# Replacing interface residues in a minibinder against a phage protein

Target, a phage protein: MSNIDKQALTKVYVTKYALTEGPFSIDAEILYEGLMAVYSVNGYLNHVHGKDFWLTEQEALADCERRRQAKIKSLEKQKSKLEKMTFAIKEVLS

Starting minibinder, 66 residues: DRLSIEELIRALFSDFVEEVREFGDEEEAFREFLEELRKILRAMGEPFSEEVREIIRRLYRRYERQ

Folding the sequences together gives this model.
């Protein structure tokens, strides 16, 4: 199978869906001086940018860990909010 | 393979909304959205124009109503 339109493709490691689908590698076209990558899945173009793709597996795995810790921190905040929540039943008059 | 400027802004803004929903730091997430958008526009040779600002304002108003 030839490359798509003979464009130069670079293997990238996508972490955008790390906490749901998991990280994956794919050949992508690099755009805008390395700020975006575009790849095709079943004929559909996907664009990723910023901290959502990496050029090395090591960087991608580090990002997966960062995302895990950020999510855990977010969940601890939500847990604390729920533990401090109080309830008062309001009467709704019609 | 390339996005129009409006498609780019919408894609980056959608990611900003998702980040706020997951992590809760709206001010930081919006600042990062603006920084990333400026970098990509510069790489495309496009100005951070009034049209770009208007698209962002429209998206932000819609987001605030949610």
């Amino acid at each position: 199978m030839s490359n798509i339109d003979k464009q130069a493709l670079t293997k990238v490691y996508v972490t955008k869906y790390a906490l749901t689908e998991g990280p994956f590698s794919i050949d992508a076209e690099i755009l805008y001086e390395g700020l975006m990558a575009v790849y095709s899945v079943n004929g559909y173009l996907n664009h990723v940018h910023g901290k959502d793709f990496w050029l090395t597996e090591q960087e991608a795995l580090a990002d997966c860990e960062r995302r895990r810790q950020a999510k855990i921190k977010s969940l601890e905040k939500q847990k604390s909010k729920l533990e401090k929540m109080t309830f008062a039943i309001k009467e709704v008059l019609s | 393979d390339r996005l129009s400027i409006e498609e780019l802004i919408r894609a980056l803004f959608s990611d900003f909304v998702e980040e706020v929903r997951e992590f809760g730091d709206e001010e930081e997430a919006f600042r990062e959205f603006l920084e990333e958008l400026r970098k990509i526009l510069r790489a495309m040779g496009e100005p951070f124009s009034e049209e770009v600002r208007e698209i962002i304002r429209r998206l932000y108003r819609r987001y605030e109503r949610q």

The target site included strand residues Glu29, Leu31, Leu35, Met36, His47 and His49, loop residues Lys16, Leu19, Tyr32, Glu33, Gly50 and Asp52, and helical residues Arg67, Ala70, Lys71 and Ser74. The binder met it with an N-terminal loop and two helices.

All structures and binding outcomes here came from computational prediction, not measurement. Each mutant was built on and compared with the template, the best design up to that point.

## R2L, E36I and I40M

Together, R2L, E36I and I40M were predicted to be harmless but no improvement, so the template stayed. Binder Leu2 still lay against target Leu31, and Met40 in helix 2 touched target Tyr32, Leu35 and Met36 as isoleucine had. Binder position 36 exchanged a hydrogen bond to the backbone of target Gly50 for nonpolar contact.

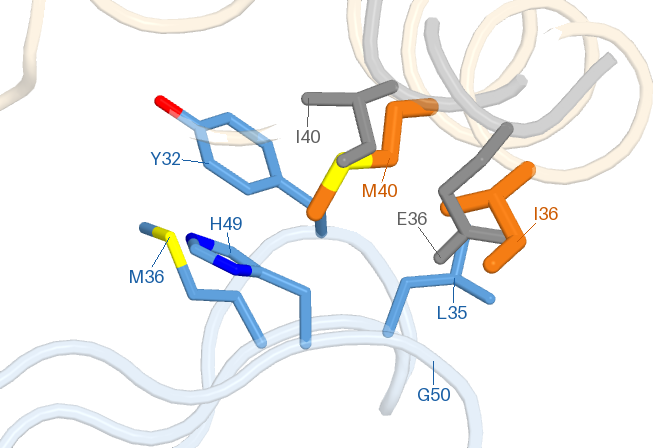
I40M and E36I are shown near target Tyr32, Leu35, Met36 and Gly50, with old side chains gray, new ones orange and target residues blue. These views use one predicted model apiece and draw its polar contacts as dashes; the text follows the consensus of the predictions, so the two can differ.

## D1Q, F23M and I40W

This mutant, carrying D1Q, F23M and I40W, was predicted to bind far worse and could not be placed reliably on the target. Binder Asp1 had touched target Leu45 and His47, Phe23 had rested on target Ala70 and Lys71, and Ile40 had met the patch around target Leu35. Tryptophan may have been too bulky there, though any of the replacements could be responsible.

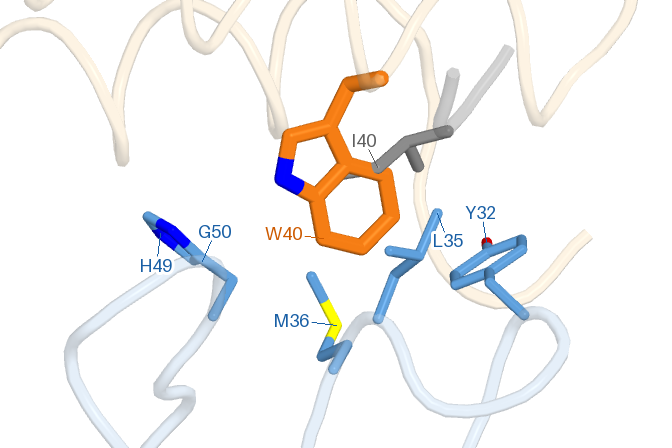
I40W is shown with target Tyr32, Leu35, Met36 and His49.

## D15R and E22V

D15R and E22V in helix 1 were predicted to weaken binding greatly, leaving the binder's position uncertain. Binder Asp15 had formed a salt bridge with target Lys16 and a hydrogen bond with target His49, while Glu22 had a backbone hydrogen bond with target Ser74. A long, positive arginine plausibly suited the lysine's neighborhood poorly.

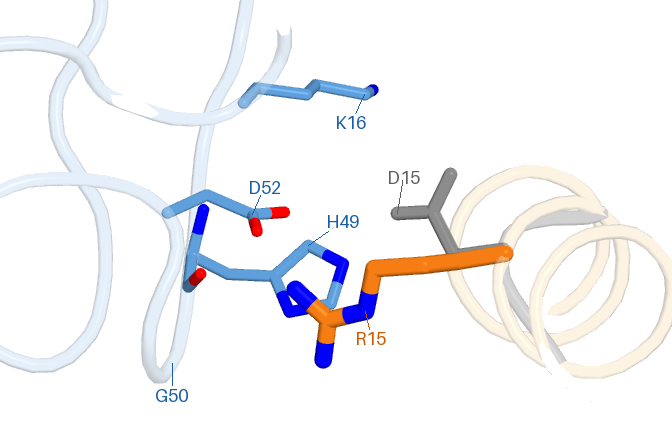
D15R is laid onto the template's pose beside target Lys16, His49 and Asp52.

## L3T and D15S

The pair L3T and D15S was predicted to be harmful. Binder Ser15 kept the hydrogen bond to target His49, and Glu18 took over the salt bridge to target Lys16. However, Thr3 lost leucine's contact with target His47, and neighboring Asp1 and Arg2 also lost contacts, suggesting a loosened binder loop.

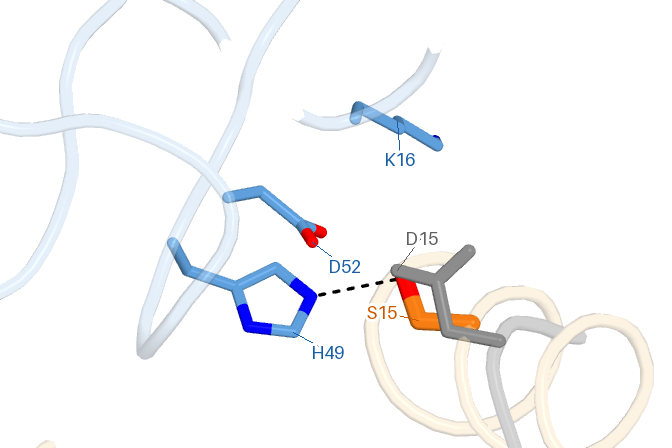
D15S is shown with target Lys16, His49 and Asp52.

## D15S and A43V

Paired with A43V, D15S was predicted to strengthen binding, and this mutant became the template. Binder Ser15 gave up the salt bridge but kept its bond to target His49 and removed a negative charge near target Asp52. In helix 2, Val43 met target Tyr32 and Glu33 as alanine had, with more nonpolar surface. Either reduced repulsion or fuller packing could explain the gain.

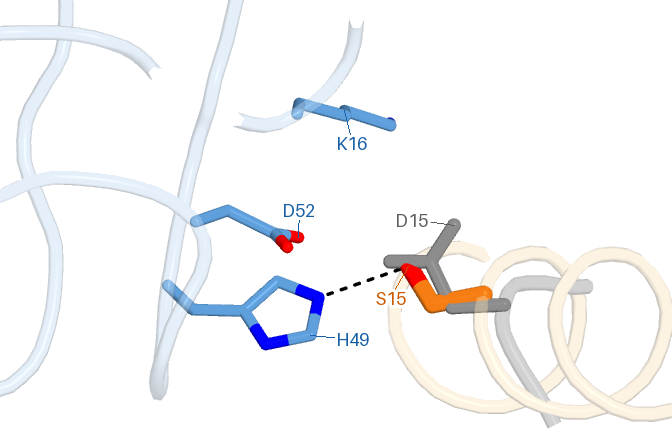
D15S appears beside target Lys16, His49 and Asp52.

## D1R

D1R was predicted to leave binding about the same and was not kept. Binder Arg1 retained the backbone hydrogen bond to target His47 and added a salt bridge to target Glu29. A charge pair at a mobile chain end may be worth little.

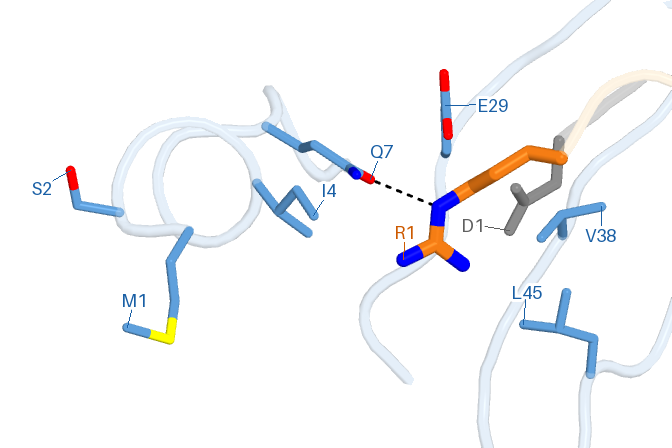
D1R is shown near target Glu29, Val38 and Leu45.

## R2L, F23G and V43W

Combining R2L, F23G and V43W was predicted to be very harmful, and no dependable complex emerged. Glycine removed the binder ring that had covered target Leu19, Ala70 and Lys71, and may have destabilized helix 1. Tryptophan may also have crowded target Tyr32 and Glu33, where valine had fitted.

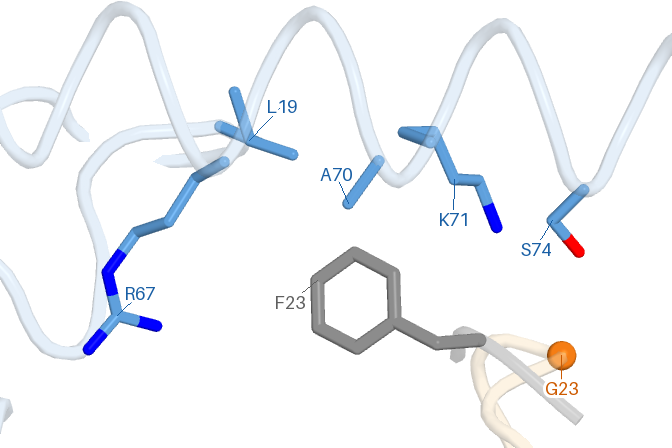
F23G is laid onto the template's pose near target Leu19, Ala70 and Lys71.

## I40F

On its own, I40F was predicted to be helpful, and it joined the template. Binder Ile40 had been touching target Tyr32 and Leu35, whereas phenylalanine also reached Met36 and His49. The broad, flat ring probably filled this largely nonpolar patch more completely. Elsewhere, binder Glu22 gained a salt bridge to target Lys71.

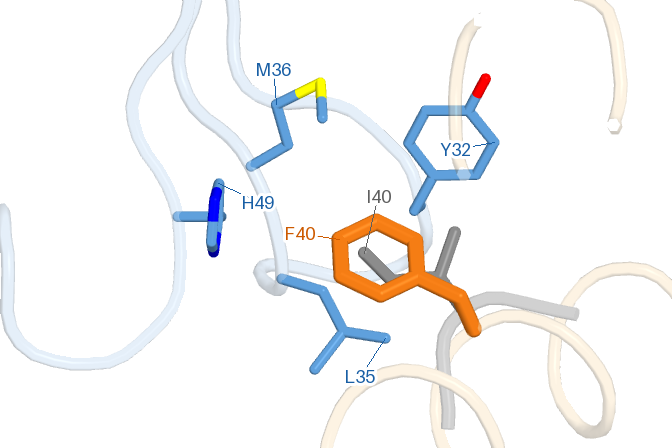
I40F is shown among target Tyr32, Leu35, Met36 and His49.

## F40V

The F40V mutant was predicted to bind much worse. Valine kept contact with target Tyr32 and Leu35 but fell short of Met36 and His49, and the salt bridge from binder Glu22 disappeared. The position apparently needed reach as well as hydrophobicity, and Phe40 stayed.

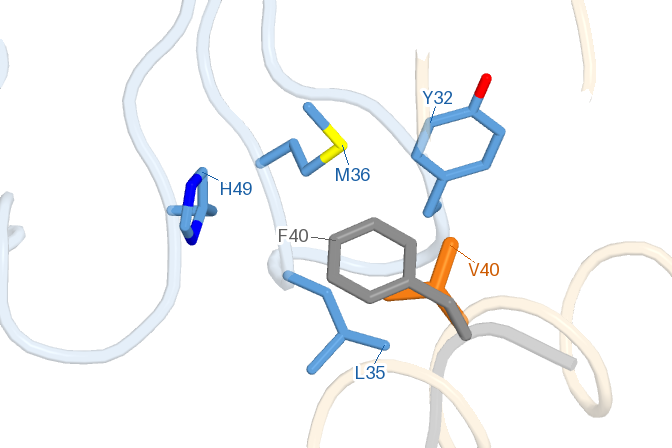
F40V is shown among target Tyr32, Leu35, Met36 and His49.

## D1N and K39Y

Binding was predicted to weaken sharply with D1N and K39Y. Binder Asn1 replaced an unfavorable charge pairing with a hydrogen bond to target Glu29 and also contacted target Val38 and His47. In helix 2, Tyr39 only grazed target Leu35, against which lysine had lain. That loss may have mattered, but the contacts do not readily explain so large a drop.

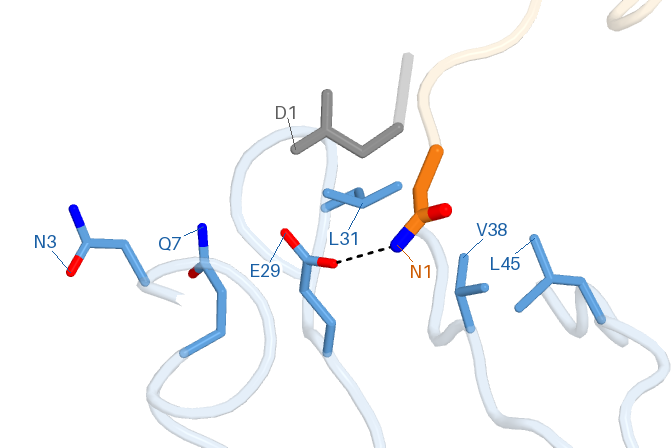
D1N is shown near target Glu29, Leu31 and Val38.

## R2K, S15R and M44H

R2K, S15R and M44H together were predicted to be severely harmful, with no trustworthy placement of the binder. Arginine again displaced a small hydrogen-bonding partner of target His49, while histidine put a polar ring where binder Met44 had leaned on target Tyr32. Either could have disrupted the fit.

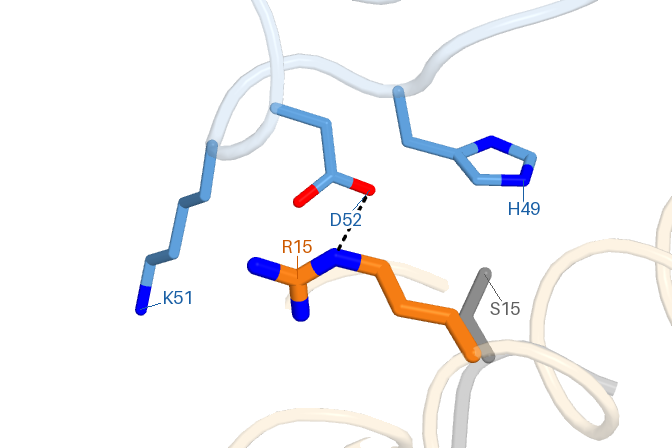
S15R is shown with target His49, Lys51 and Asp52.

## L3Y, F23Y and V43E

With L3Y, F23Y and V43E, the design was predicted to bind far worse. Both tyrosines kept the contacts of the residues they replaced. Binder Glu43 lost valine's contact with target Leu35 and brought a negative charge close to target Glu33, making it a plausible but unproven cause.

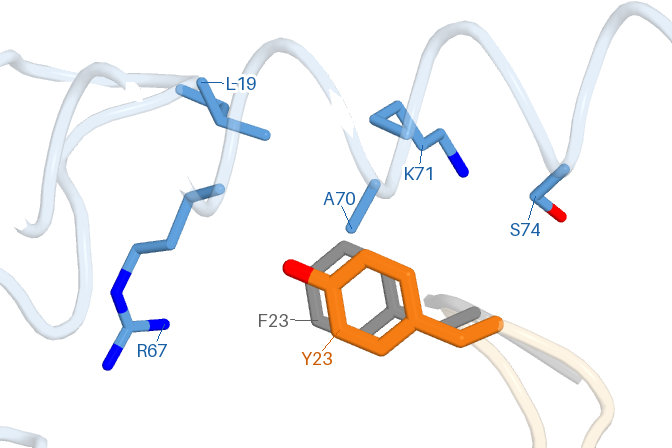
F23Y is shown near target Leu19, Arg67, Ala70 and Lys71.

## L8A

L8A in helix 1 was predicted to weaken binding. Binder Leu8 had only brushed target Met36, and alanine made no consistent contact. So small a change at the interface explains little; leucine may also have supported the binder's own fold.

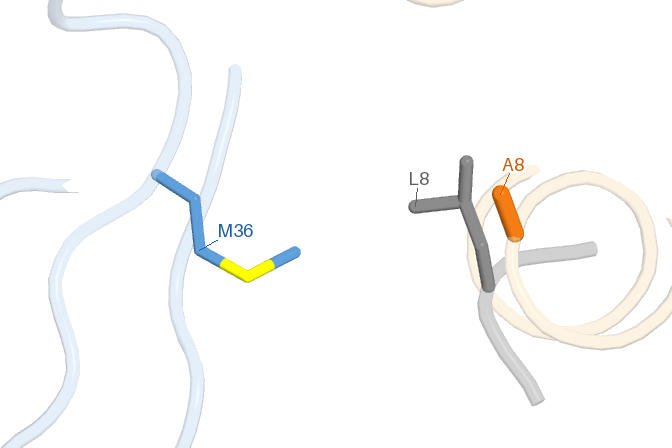
L8A is shown beside target Met36.

## L8V, F23W and K39R

The replacements L8V, F23W and K39R were jointly predicted to be harmful. Binder Val8 merely grazed target Tyr32, and Arg39 preserved the contact with target Leu35. Trp23 still met target Ala70, but neither it nor binder Glu22 lay against target Lys71 any longer, suggesting a poorer fit along the target helix.

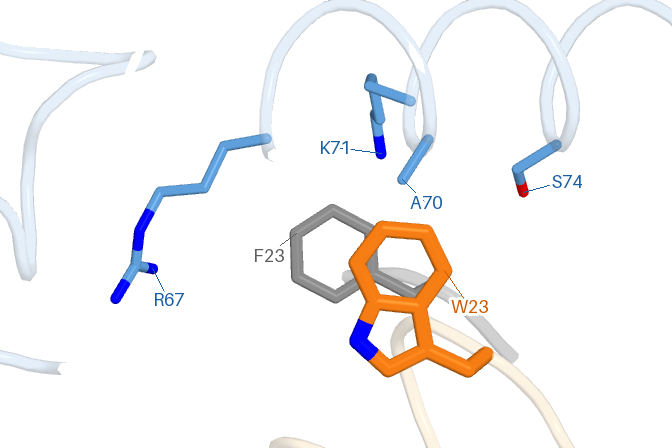
F23W is shown with target Arg67, Ala70, Lys71 and Ser74.

## D1Q, R2L and E36W

The combination of D1Q, R2L and E36W was predicted to be neutral, and the template was unchanged. Binder Gln1 removed the negative charge near target Glu29, and Leu2 settled against target Leu31 and Tyr32. Binder Trp36 touched target Leu35 and Gly50 but lost glutamate's hydrogen bond to the Gly50 backbone. Gains and losses may have canceled.

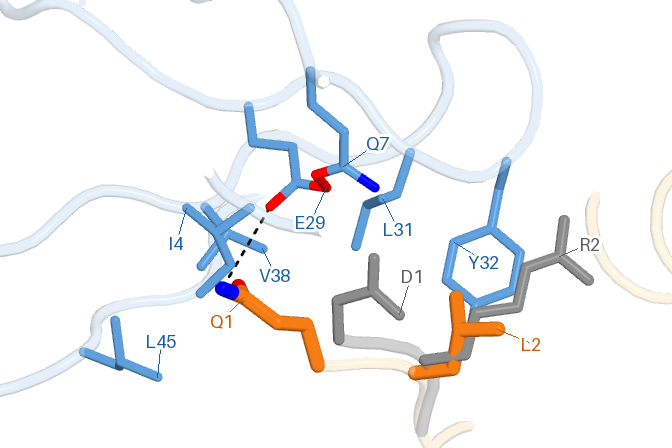
D1Q and R2L are shown near target Glu29, Leu31 and Tyr32.

## D1Q, R2L and A11V

Alongside A11V, D1Q and R2L were predicted to strengthen binding, and all three entered the template. Binder Gln1 again removed the like charge near target Glu29, and Leu2 covered target Leu31 and Tyr32, where arginine had scarcely reached Tyr32. In helix 1, Val11 lightly touched target Met36, His47 and His49; alanine had brushed only His49. Binder Glu36, retained this time, gained a hydrogen bond to target His49, and Phe23 added contacts with target Leu19 and Ser74. No single replacement could be credited.

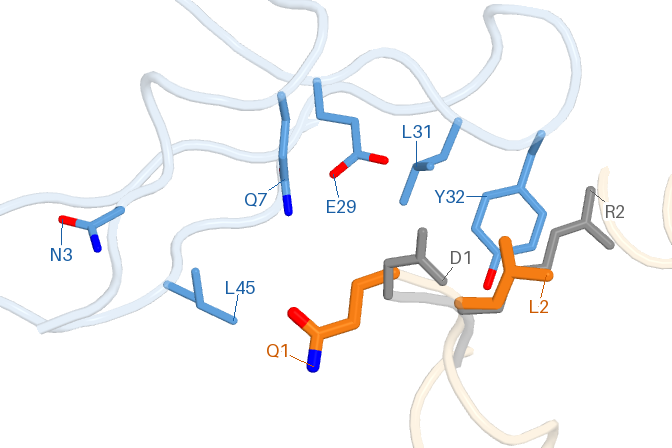
D1Q and R2L appear beside target Glu29, Leu31, Tyr32 and Leu45.

## S15L

S15L was predicted to be very harmful and was discarded. Binder Leu15 lay against target His49 but could not supply serine's hydrogen bond. Binder Glu36 also lost its bond to that histidine, and Leu3 lost contact with target His47. The histidine seemed to need a small polar partner at this position.

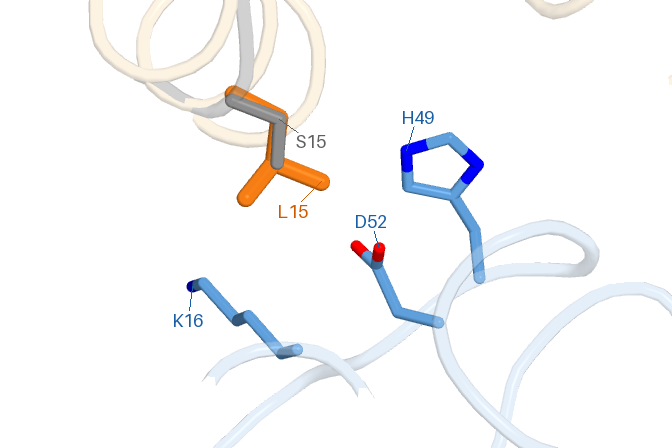
S15L is shown with target Lys16, His49 and Asp52.

## The final design

Best design overall: QLLSIEELIRVLFSSFVEEVREFGDEEEAFREFLEELRKFLRVMGEPFSEEVREIIRRLYRRYERQ

It carried D1Q, R2L, A11V, D15S, I40F and A43V, and was predicted to bind far better than the starting minibinder, with a confidently modelled interface.

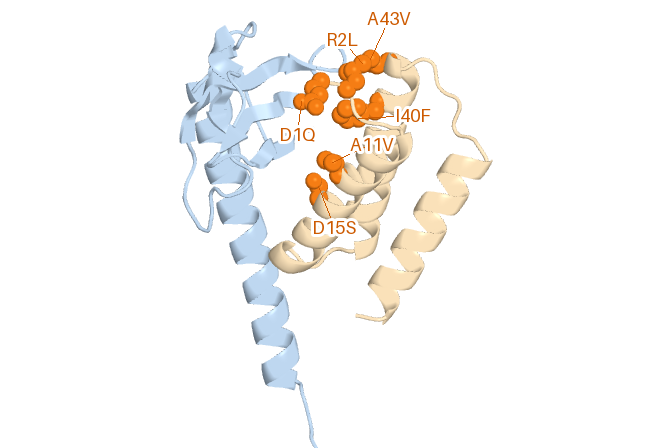
The final complex is shown with the target pale blue, the binder pale orange and side chains that differ from the start as orange spheres.

## What this target wants from a binder

The predictions favored nonpolar coverage of target Tyr32, Leu35 and Met36, centered on binder Phe40. Phenylalanine outperformed both isoleucine and valine in single replacements. Binder Leu2, Leu3, Lys39, Val43 and Met44 extended that coverage, and leucine was preferred to alanine at position 8.

They also favored polar partners for target His49, namely a small hydrogen-bonding residue at binder position 15 and, less certainly, Glu36. Binder Leu12 lay against the same histidine, Glu18 paired with target Lys16, and Phe23 covered the target helix around Ala70 and Lys71.

The clearest things to avoid were shrinking binder position 40 or 8 and placing leucine at 15. Arginine at 15, tryptophan at 40 or 43, glutamate at 43 and every tested replacement of Leu3 or Phe23 also accompanied weaker predicted binding, but only in combinations, so their individual effects remained uncertain.